A tyrosine on one of the target's helices sits at the heart of the binding site, with four heavy-chain side chains of the starting antibody Fv gathered around it. The target is a Streptomyces protein containing a TetR/AcrR family transcriptional regulator C-terminal domain. All structures and binding outcomes described here are computed, and none has been measured.

Target sequence: MRYCGRLLQLLLWSSSLRTLRMGIAEAERVPEIASGYHEAVFEAPTARISAYVSQTWGMTPEEARDTAQAIVGRTVHPELVQALLGTRKPIAEHPDKTALATDVDLNRIAASVRQLLPGKPTHS

Starting design: VH: EVKLEESGGGLVQPGGSMKLSCVASGFLFAFFPTNWVRQSPEKGLDWVAEINGILADNVTHYAESVKGRFTISRDDSKNSVYLQMNNLRPEDTGIYYCTPELSSLAYWGQGTLVTVSA VL: DVVMTQTPLSLPVSLGDQASISCRSSQSLLDDGGKNQLHWFLQKPGQSPKLLIYKASNRISGVPERFSGSGSGTDFTLKISRVEAEDLGVYFCSQNLYKPLTFGGGTKLEIK

Backbone model:
Amino acid sequence: MRYCGRLLQLLLWSSSLRTLRMGIAEAERVPEIASGYHEAVFEAPTARISAYVSQTWGMTPEEARDTAQAIVGRTVHPELVQALLGTRKPIAEHPDKTALATDVDLNRIAASVRQLLPGKPTHS
Amino acid sequence: EVKLEESGGGLVQPGGSMKLSCVASGFLFAFFPTNWVRQSPEKGLDWVAEINGILADNVTHYAESVKGRFTISRDDSKNSVYLQMNNLRPEDTGIYYCTPELSSLAYWGQGTLVTVSA
Amino acid sequence: DVVMTQTPLSLPVSLGDQASISCRSSQSLLDDGGKNQLHWFLQKPGQSPKLLIYKASNRISGVPERFSGSGSGTDFTLKISRVEAEDLGVYFCSQNLYKPLTFGGGTKLEIK
Repeated sequence: MRYCGRLLQLLLWSSSLRTLRMGIAEAERVPEIASGYHEAVFEAPTARISAYVSQTWGMTPEEARDTAQAIVGRTVHPELVQALLGTRKPIAEHPDKTALATDVDLNRIAASVRQLLPGKPTHS
Repeated sequence: EVKLEESGGGLVQPGGSMKLSCVASGFLFAFFPTNWVRQSPEKGLDWVAEINGILADNVTHYAESVKGRFTISRDDSKNSVYLQMNNLRPEDTGIYYCTPELSSLAYWGQGTLVTVSA
Repeated sequence: DVVMTQTPLSLPVSLGDQASISCRSSQSLLDDGGKNQLHWFLQKPGQSPKLLIYKASNRISGVPERFSGSGSGTDFTLKISRVEAEDLGVYFCSQNLYKPLTFGGGTKLEIK
């Protein structure tokens, strides 16, 4: 849960939002930047969560990847879209781990993620 | 605009120490692994160290030739990466570049020259 | 470590000639997503390396169409269809699929 909260916290930082908006606006003209952002910001966290879920819950690689994608989606929505569209205030200063619970609703994230996972860790 | 600026190089005697800095702007610096790569006439381009992005726990990796002597670190609040170099040897001489793993290493600074000579 | 072998080390040309530079890797550079993590750089005297071609065949924005990259797996080629004076310098290949990052030894493109 801290990892998912940390991901959202970093994405809500005003610098991250400004950069993501520029990447979206320039995606057709300079696709190499937009692709790099997608790889670093979304693909890498998904892969890390997928590995953790597979190891902890004994899921197949495909099940773990699908679960990880859902976890990332529920983590960032709706806050990321709200922030990109300006209907949610960004985090103005560089986000610090000690401000995690202040900066993001960890209870919402935990509740959403818990619904995607089995109760006890298993290996089948 | 993506920009990188290396600094901190100079002349140092063997066994000495030096700290290099790299300041980045124009991208999500915290999310990208950043490398130090050096260049010399004798060895060409030679990877030195990597510090991973914050979501990969800033894990560090080093070339075997510098392990135990060099330390890479980052301060994302300043968009900076550092390379602390101790017990320097003549073979460490070269131009040191900071290269984030953004767009297949598309972005390099101007480099900072390190000369290790008696 | 992945060894990157470039040939030739020196490539003398006349302006207007076609130039071809080879890069071979000791391991396949094809990643799980079907992309070759092989990149081509040009370094002019006194300058830092400049990326020309990424992931084997994609030109960076602003690179002229006379530059093309091809190959897959372990064998890669950079071609310049008509060499111009601004193309002279040292060309490097590199890979970032495996750690450590490794680079070819360079190919100096120079006037006969």

Antibody residues carry the prefix H: (heavy) or L: (light) and are numbered sequentially along each chain; target residues have no prefix. The central tyrosine, Tyr37, belongs to a largely nonpolar surface that includes Leu7, Leu10, Ala40 and Val41. The heavy chain covers this surface and reaches Arg48 and His94, while the light chain meets Glu32 and Glu39. Each variant is made from the working design, the best found up to that point, and is compared with it.

## H:F31L

H:Phe31, in CDR-H1, rests against Leu10 and Val41. The prediction is that H:F31L weakens binding, and the working design stays as it is. The leucine keeps Leu10 but exchanges Val41 for Ala40, while neighbouring H:Phe32 loses touch with Gly36. The aromatic ring probably fills the space between the two target helices more completely.

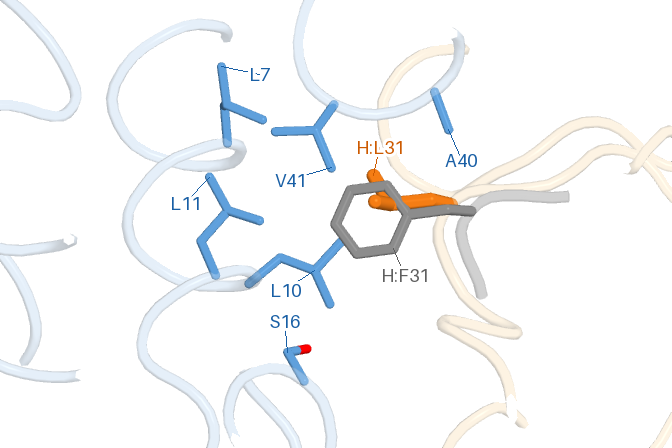
H:F31L near Leu10, Ala40 and Val41, with the old side chain in gray, the new one in orange and target residues in blue. Only one of the repeated predictions is pictured each time, with dashes for its possible hydrogen bonds; the discussion ignores those that don't recur across predictions.

## H:I54L + H:L55F + L:S61P

In CDR-H2, H:Ile54 touches Leu10, and H:Leu55 lies against Tyr3, Leu7 and Leu10 while its backbone hydrogen-bonds to Arg48. L:Ser61 hydrogen-bonds to Glu32. The variant replacing all three shows far poorer predicted binding and is set aside. It cannot be placed reliably on the target. Crowding by phenylalanine and loss of the serine hydroxyl are plausible causes, but their effects cannot be separated.

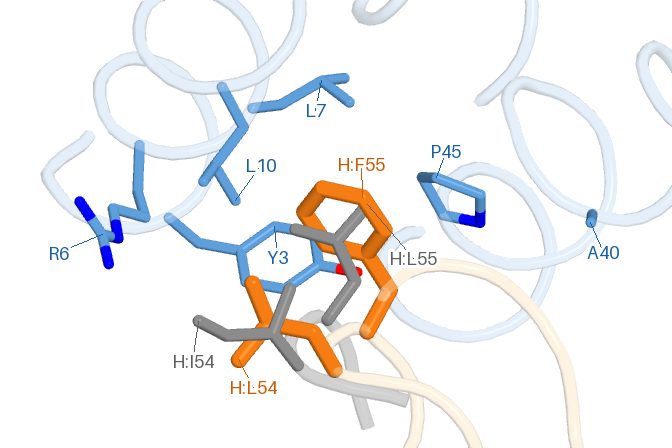
H:I54L and H:L55F with Tyr3, Arg6, Leu7, Leu10 and Pro45.

## H:S103Y

H:Ser103, in CDR-H3, touches Glu32 and hydrogen-bonds to its backbone. The affinity of the H:S103Y variant is estimated to be close to that of the working design, so serine stays. Tyrosine gives up the hydrogen bond and lies against Glu32 and Gly36; elsewhere, H:Leu28 trades Thr19 for Trp13 and Ser15. The added packing may roughly offset the lost bond.

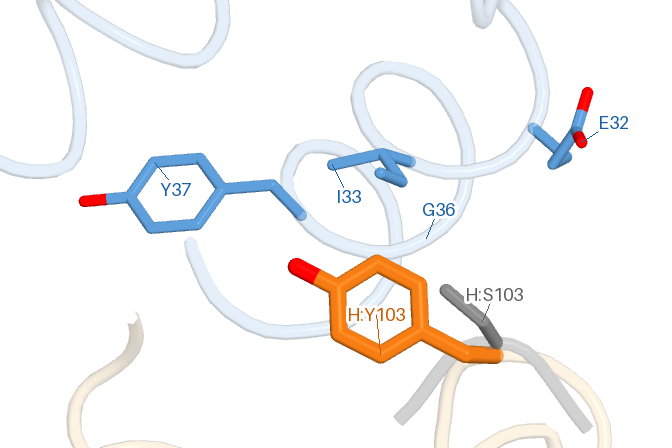
H:S103Y beside Glu32, Ile33, Gly36 and Tyr37.

## H:D57I

H:Asp57, in CDR-H2, forms a salt bridge with Arg48. H:D57I is expected to weaken binding greatly and is not retained. No dependable model of the complex emerges. Isoleucine cannot pair with the arginine's charge, which suggests that a nonpolar side chain is poorly suited to this edge of the site.

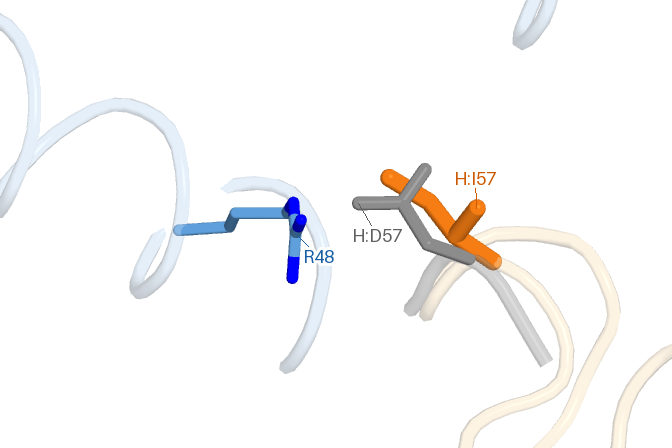
H:D57I next to Arg48.

## H:L28K + H:L102D + L:K55R

H:Leu28, in CDR-H1, nestles among Ser16, Thr19, Leu20 and Tyr37. H:Leu102, in CDR-H3, also touches Tyr37, and L:Lys55 forms a salt bridge with Glu39. This variant shows much poorer computed binding and is discarded. Its position on the target is uncertain. Putting two charges where leucines covered Tyr37 seems a likelier cause than exchanging lysine for arginine, although no replacement is isolated.

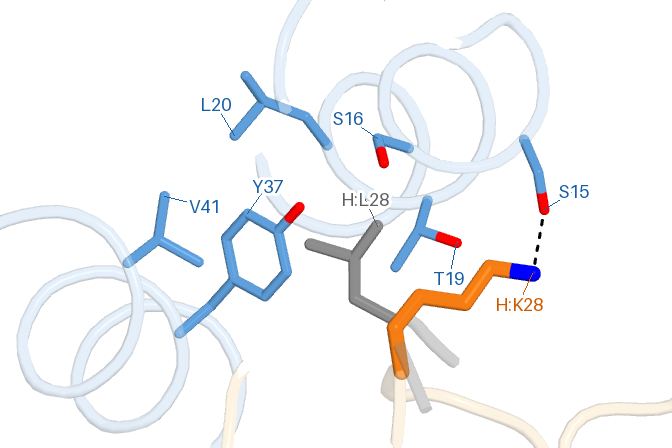
H:L28K among Ser16, Thr19, Leu20 and Tyr37.

## H:L55I

H:L55I moves the branch point of the side chain that contacts Tyr3, Leu7 and Leu10. Affinity is estimated to be lower than that of the working design, which keeps its leucine. Isoleucine preserves the Tyr3 contact and the backbone hydrogen bond to Arg48 but loses both target leucines. Because the two isomers are similarly hydrophobic, shape appears to matter here.

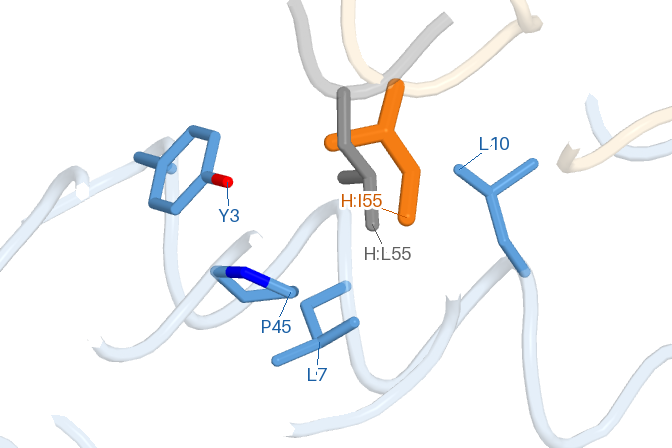
H:L55I with Tyr3, Leu7, Leu10 and Pro45.

## H:L55R + H:S103D + L:Y54W

These replacements alter H:Leu55, in its niche by Tyr3, Leu7 and Leu10, and two neighbours of Glu32, H:Ser103 and the framework residue L:Tyr54. Together they are predicted to weaken binding severely, and none is kept. With no trustworthy bound structure, the explanation rests on chemistry. Arginine would bring charge into a nonpolar niche, aspartate could repel Glu32, and tryptophan might be too bulky.

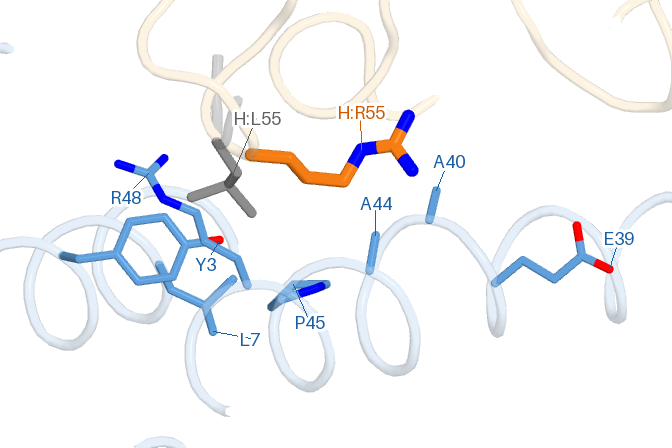
H:L55R with Tyr3, Leu7, Glu39, Pro45 and Arg48.

## H:F32W

H:Phe32, in CDR-H1, lies along a helix at Gly36, Tyr37 and Ala40. The H:F32W variant shows poorer predicted binding and is dropped. The modelling settles on no clear arrangement, so the new contacts are unknown. The larger indole may not fit so close to the helix.

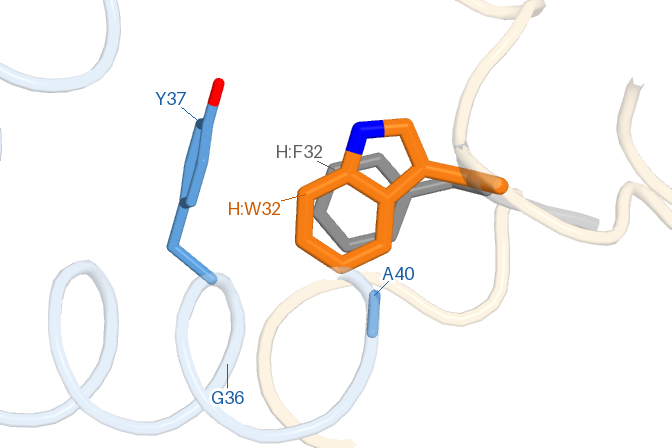
H:F32W alongside Gly36, Tyr37 and Ala40.

## H:G26L

H:Gly26, at the start of CDR-H1, only grazes Tyr37. The affinity of the H:G26L variant is estimated to be higher, and it becomes the working design. The leucine reaches Met22. Nearby, H:Phe31 gains Ser16 and Tyr37, H:Leu28 shifts from Ser16 to Ser15, and H:Ile54 leaves Leu10. The benefit may come from the new hydrophobic contact, from a resettling of the loop once its flexible glycine is gone, or from both.

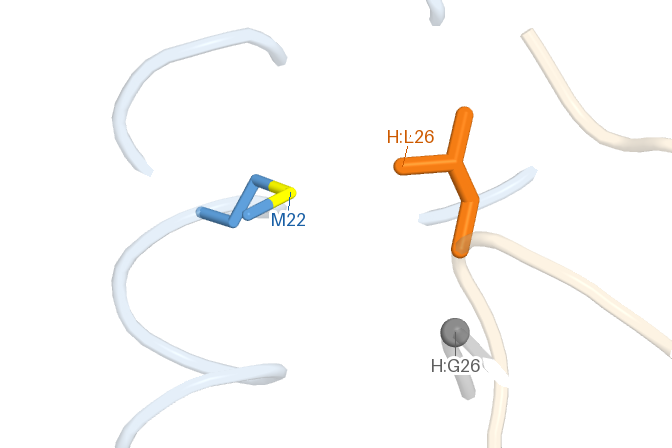
H:G26L beside Met22.

## L:D32S

L:Asp32, in CDR-L1, has no persistent contact with the target. The expectation is that L:D32S leaves binding essentially unchanged, and it is not adopted. Serine likewise finds no lasting partner, consistent with a position outside the interface.

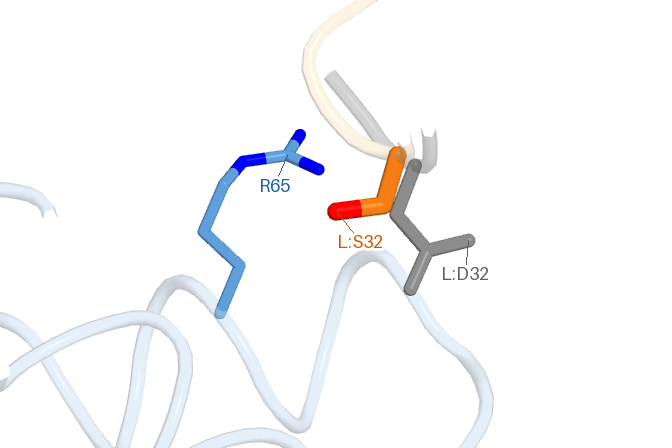
L:D32S shown with Arg65.

## H:F31A

H:Phe31 now touches Leu10, Ser16, Tyr37 and Val41, and H:F31A trims it to a methyl group. The variant shows poorer modelled binding, so phenylalanine remains. Alanine merely brushes Leu10, Ala40 and Val41, although H:Leu28 regains Ser16 and H:Asp57 finds a salt bridge with Lys97. As with leucine at this position, a smaller side chain seems to leave the space underfilled.

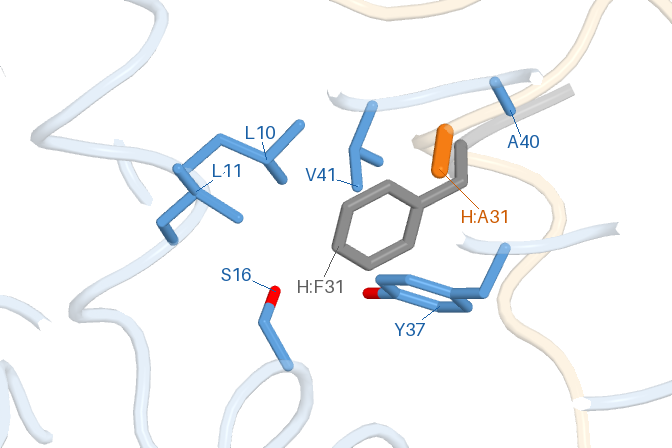
H:F31A among Leu10, Ser16, Tyr37, Ala40 and Val41.

## H:F27Y + H:A30T + H:D57N

In the model of the working design, all three original residues make only glancing contacts: H:Phe27 with Thr19 and Tyr37, H:Ala30 with Trp13, and H:Asp57 with Arg2. The variant's affinity is estimated to be lower, and it is not carried forward. H:Tyr27 hydrogen-bonds to Thr19 through its backbone, H:Thr30 leans on Trp13, and H:Asn57 skims Arg48. H:Ile54 recovers Leu10 and the backbone of L:Ser61 bonds to Glu32, while H:Phe31 loses Tyr37. These changes, mostly gains, do not explain the result. Removing the negative charge near Arg48 may contribute, as it may in H:D57I.

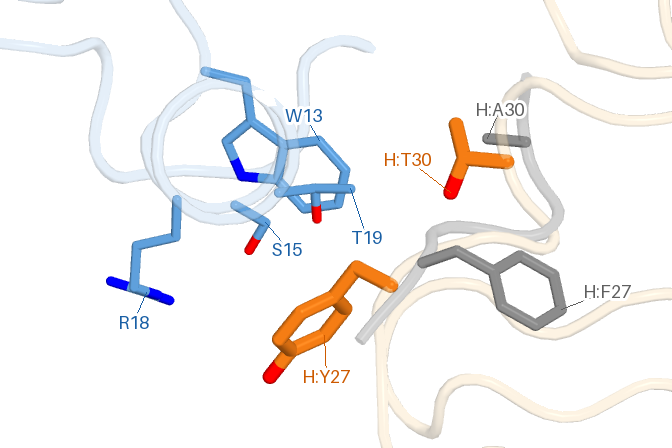
H:F27Y and H:A30T near Trp13, Ser15, Arg18 and Thr19, with the old binder superimposed on the new pose.

## H:L28H

H:Leu28 now lies against Trp13 and Ser15, with a hydrogen bond from its backbone to Tyr37. H:L28H is predicted to weaken binding and is left out. Histidine keeps Trp13 and the backbone bond, and exchanges packing against Ser15 for a hydrogen bond. That bond probably fails to repay the cost of taking a polar ring out of water.

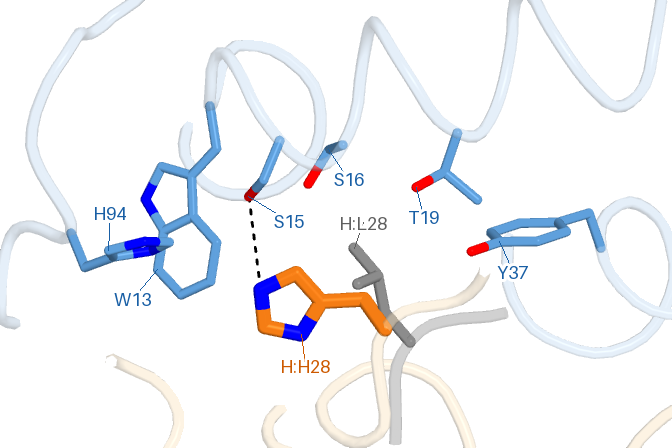
H:L28H with Trp13, Ser15, Ser16 and Tyr37.

## H:I54E

H:Ile54 now rests against His94 and Pro95. The H:I54E variant shows better predicted binding and becomes the working design, retaining H:G26L. Glutamate forms a salt bridge with Arg6, hydrogen-bonds to His94 and touches Leu10. H:Leu55 and L:Ser61 gain backbone hydrogen bonds to Tyr3 and Glu32, respectively, and H:Leu28 regains Ser16. Meanwhile H:Phe31 loses Tyr37, and H:Asp76 loses a hydrogen bond to His94. Glutamate likely suits this border because its methylene groups can cover nonpolar surface while its carboxylate reaches basic residues.

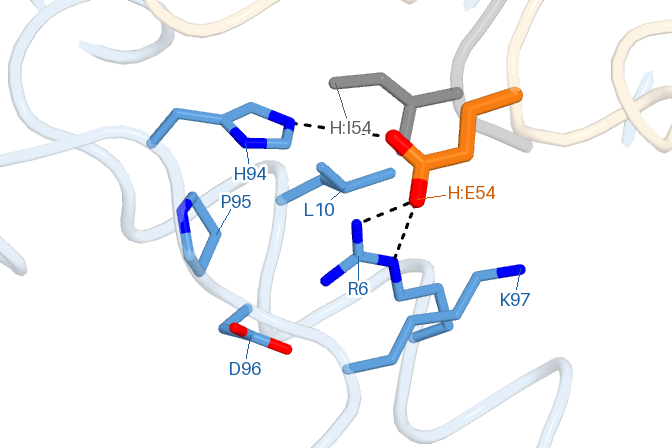
H:I54E among Arg6, Leu10, His94, Pro95 and Lys97.

## H:F31L + H:L102I + L:I60F

At this stage H:Phe31 contacts Leu10, Leu11, Ser16 and Val41, H:Leu102 covers Gly36 and Tyr37, and L:Ile60 touches Glu32. With all three replaced, estimated affinity falls below that of the working design, which stands. H:Ile102 and L:Phe60 keep their predecessors' partners, but H:Leu31 holds only Leu10. Hydrogen bonds from H:Glu54 to His94 and from L:Ser61 to Glu32 also disappear. H:F31L is the likeliest cause, since it is also unfavourable alone.

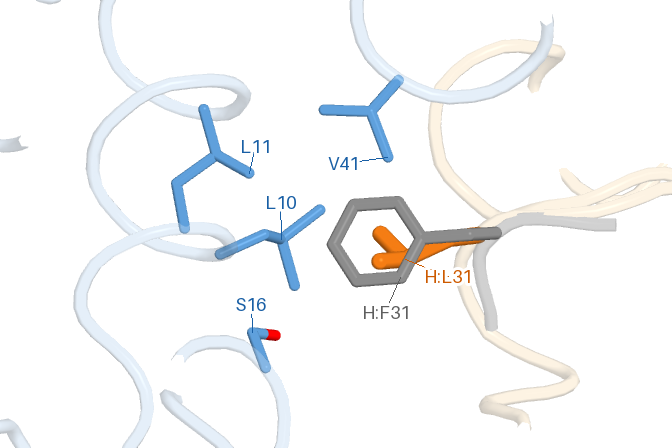
H:F31L with Leu10, Leu11, Ser16 and Val41.

## H:A30L + H:F32L + H:L102I

H:Ala30 has no stable partner in the working design, H:Phe32 touches Tyr37 and Ala40, and H:Leu102 meets Gly36 and Tyr37. The prediction is that these replacements together strengthen binding, and all three are kept. H:Leu30 settles against Leu10 and Trp13, H:Leu32 only just reaches Ala40, and H:Ile102 retains both contacts. H:Glu54 gains a salt bridge with Lys97 while losing Leu10 and its bond to His94, and H:Leu55 loses contact with Arg6. The new packing and charge pair may outweigh these losses, but no single replacement can be credited.

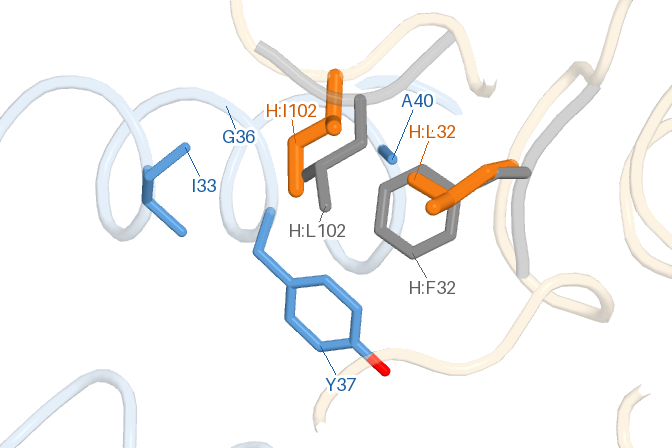
H:F32L and H:L102I beside Ile33, Gly36, Tyr37 and Ala40.

## What the target asks of a binder

The best design overall carries H:G26L + H:A30L + H:F32L + H:I54E + H:L102I. It is predicted to bind far better than the starting design, and its interface is modelled with confidence.

Final design: VH: EVKLEESGGGLVQPGGSMKLSCVASLFLFLFLPTNWVRQSPEKGLDWVAEINGELADNVTHYAESVKGRFTISRDDSKNSVYLQMNNLRPEDTGIYYCTPEISSLAYWGQGTLVTVSA VL: DVVMTQTPLSLPVSLGDQASISCRSSQSLLDDGGKNQLHWFLQKPGQSPKLLIYKASNRISGVPERFSGSGSGTDFTLKISRVEAEDLGVYFCSQNLYKPLTFGGGTKLEIK

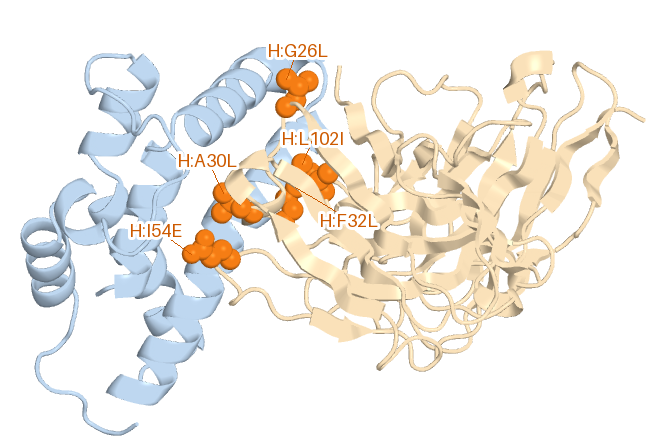
The whole final complex, with the target in pale blue, the binder in pale orange and the side chains that differ from the start as orange spheres.

The predictions favour a hydrophobic centre supplied by the heavy chain. H:Phe31 spans Leu10, Leu11, Ser16 and Val41 and is preferred to smaller side chains. H:Leu55 suits the niche at Tyr3, Leu7 and Leu10 better than isoleucine, and H:Leu28 is preferred to histidine beside Trp13 and Ser15. H:Leu30 and H:Ile102 provide further aliphatic contacts, though their support comes only from combined replacements. H:Leu26 is favoured over glycine, even though Met22 is not among the firm contacts of the final model.

Around this centre, the predictions favour complementary charges and hydrogen bonds. Acidic H:Glu54 and H:Asp57 face Arg6, Lys97 and Arg48. On the target's acidic side, L:Lys55 pairs with Glu39, while H:Ser103 and L:Ser61 hydrogen-bond to Glu32, although tyrosine is tolerated in place of H:Ser103. The changes to avoid are shrinking H:Phe31, altering the branching of H:Leu55, placing tryptophan at heavy-chain position 32 and making H:Asp57 nonpolar. Charges in place of the central leucines also appear unfavourable, on the less direct evidence of variants with several replacements.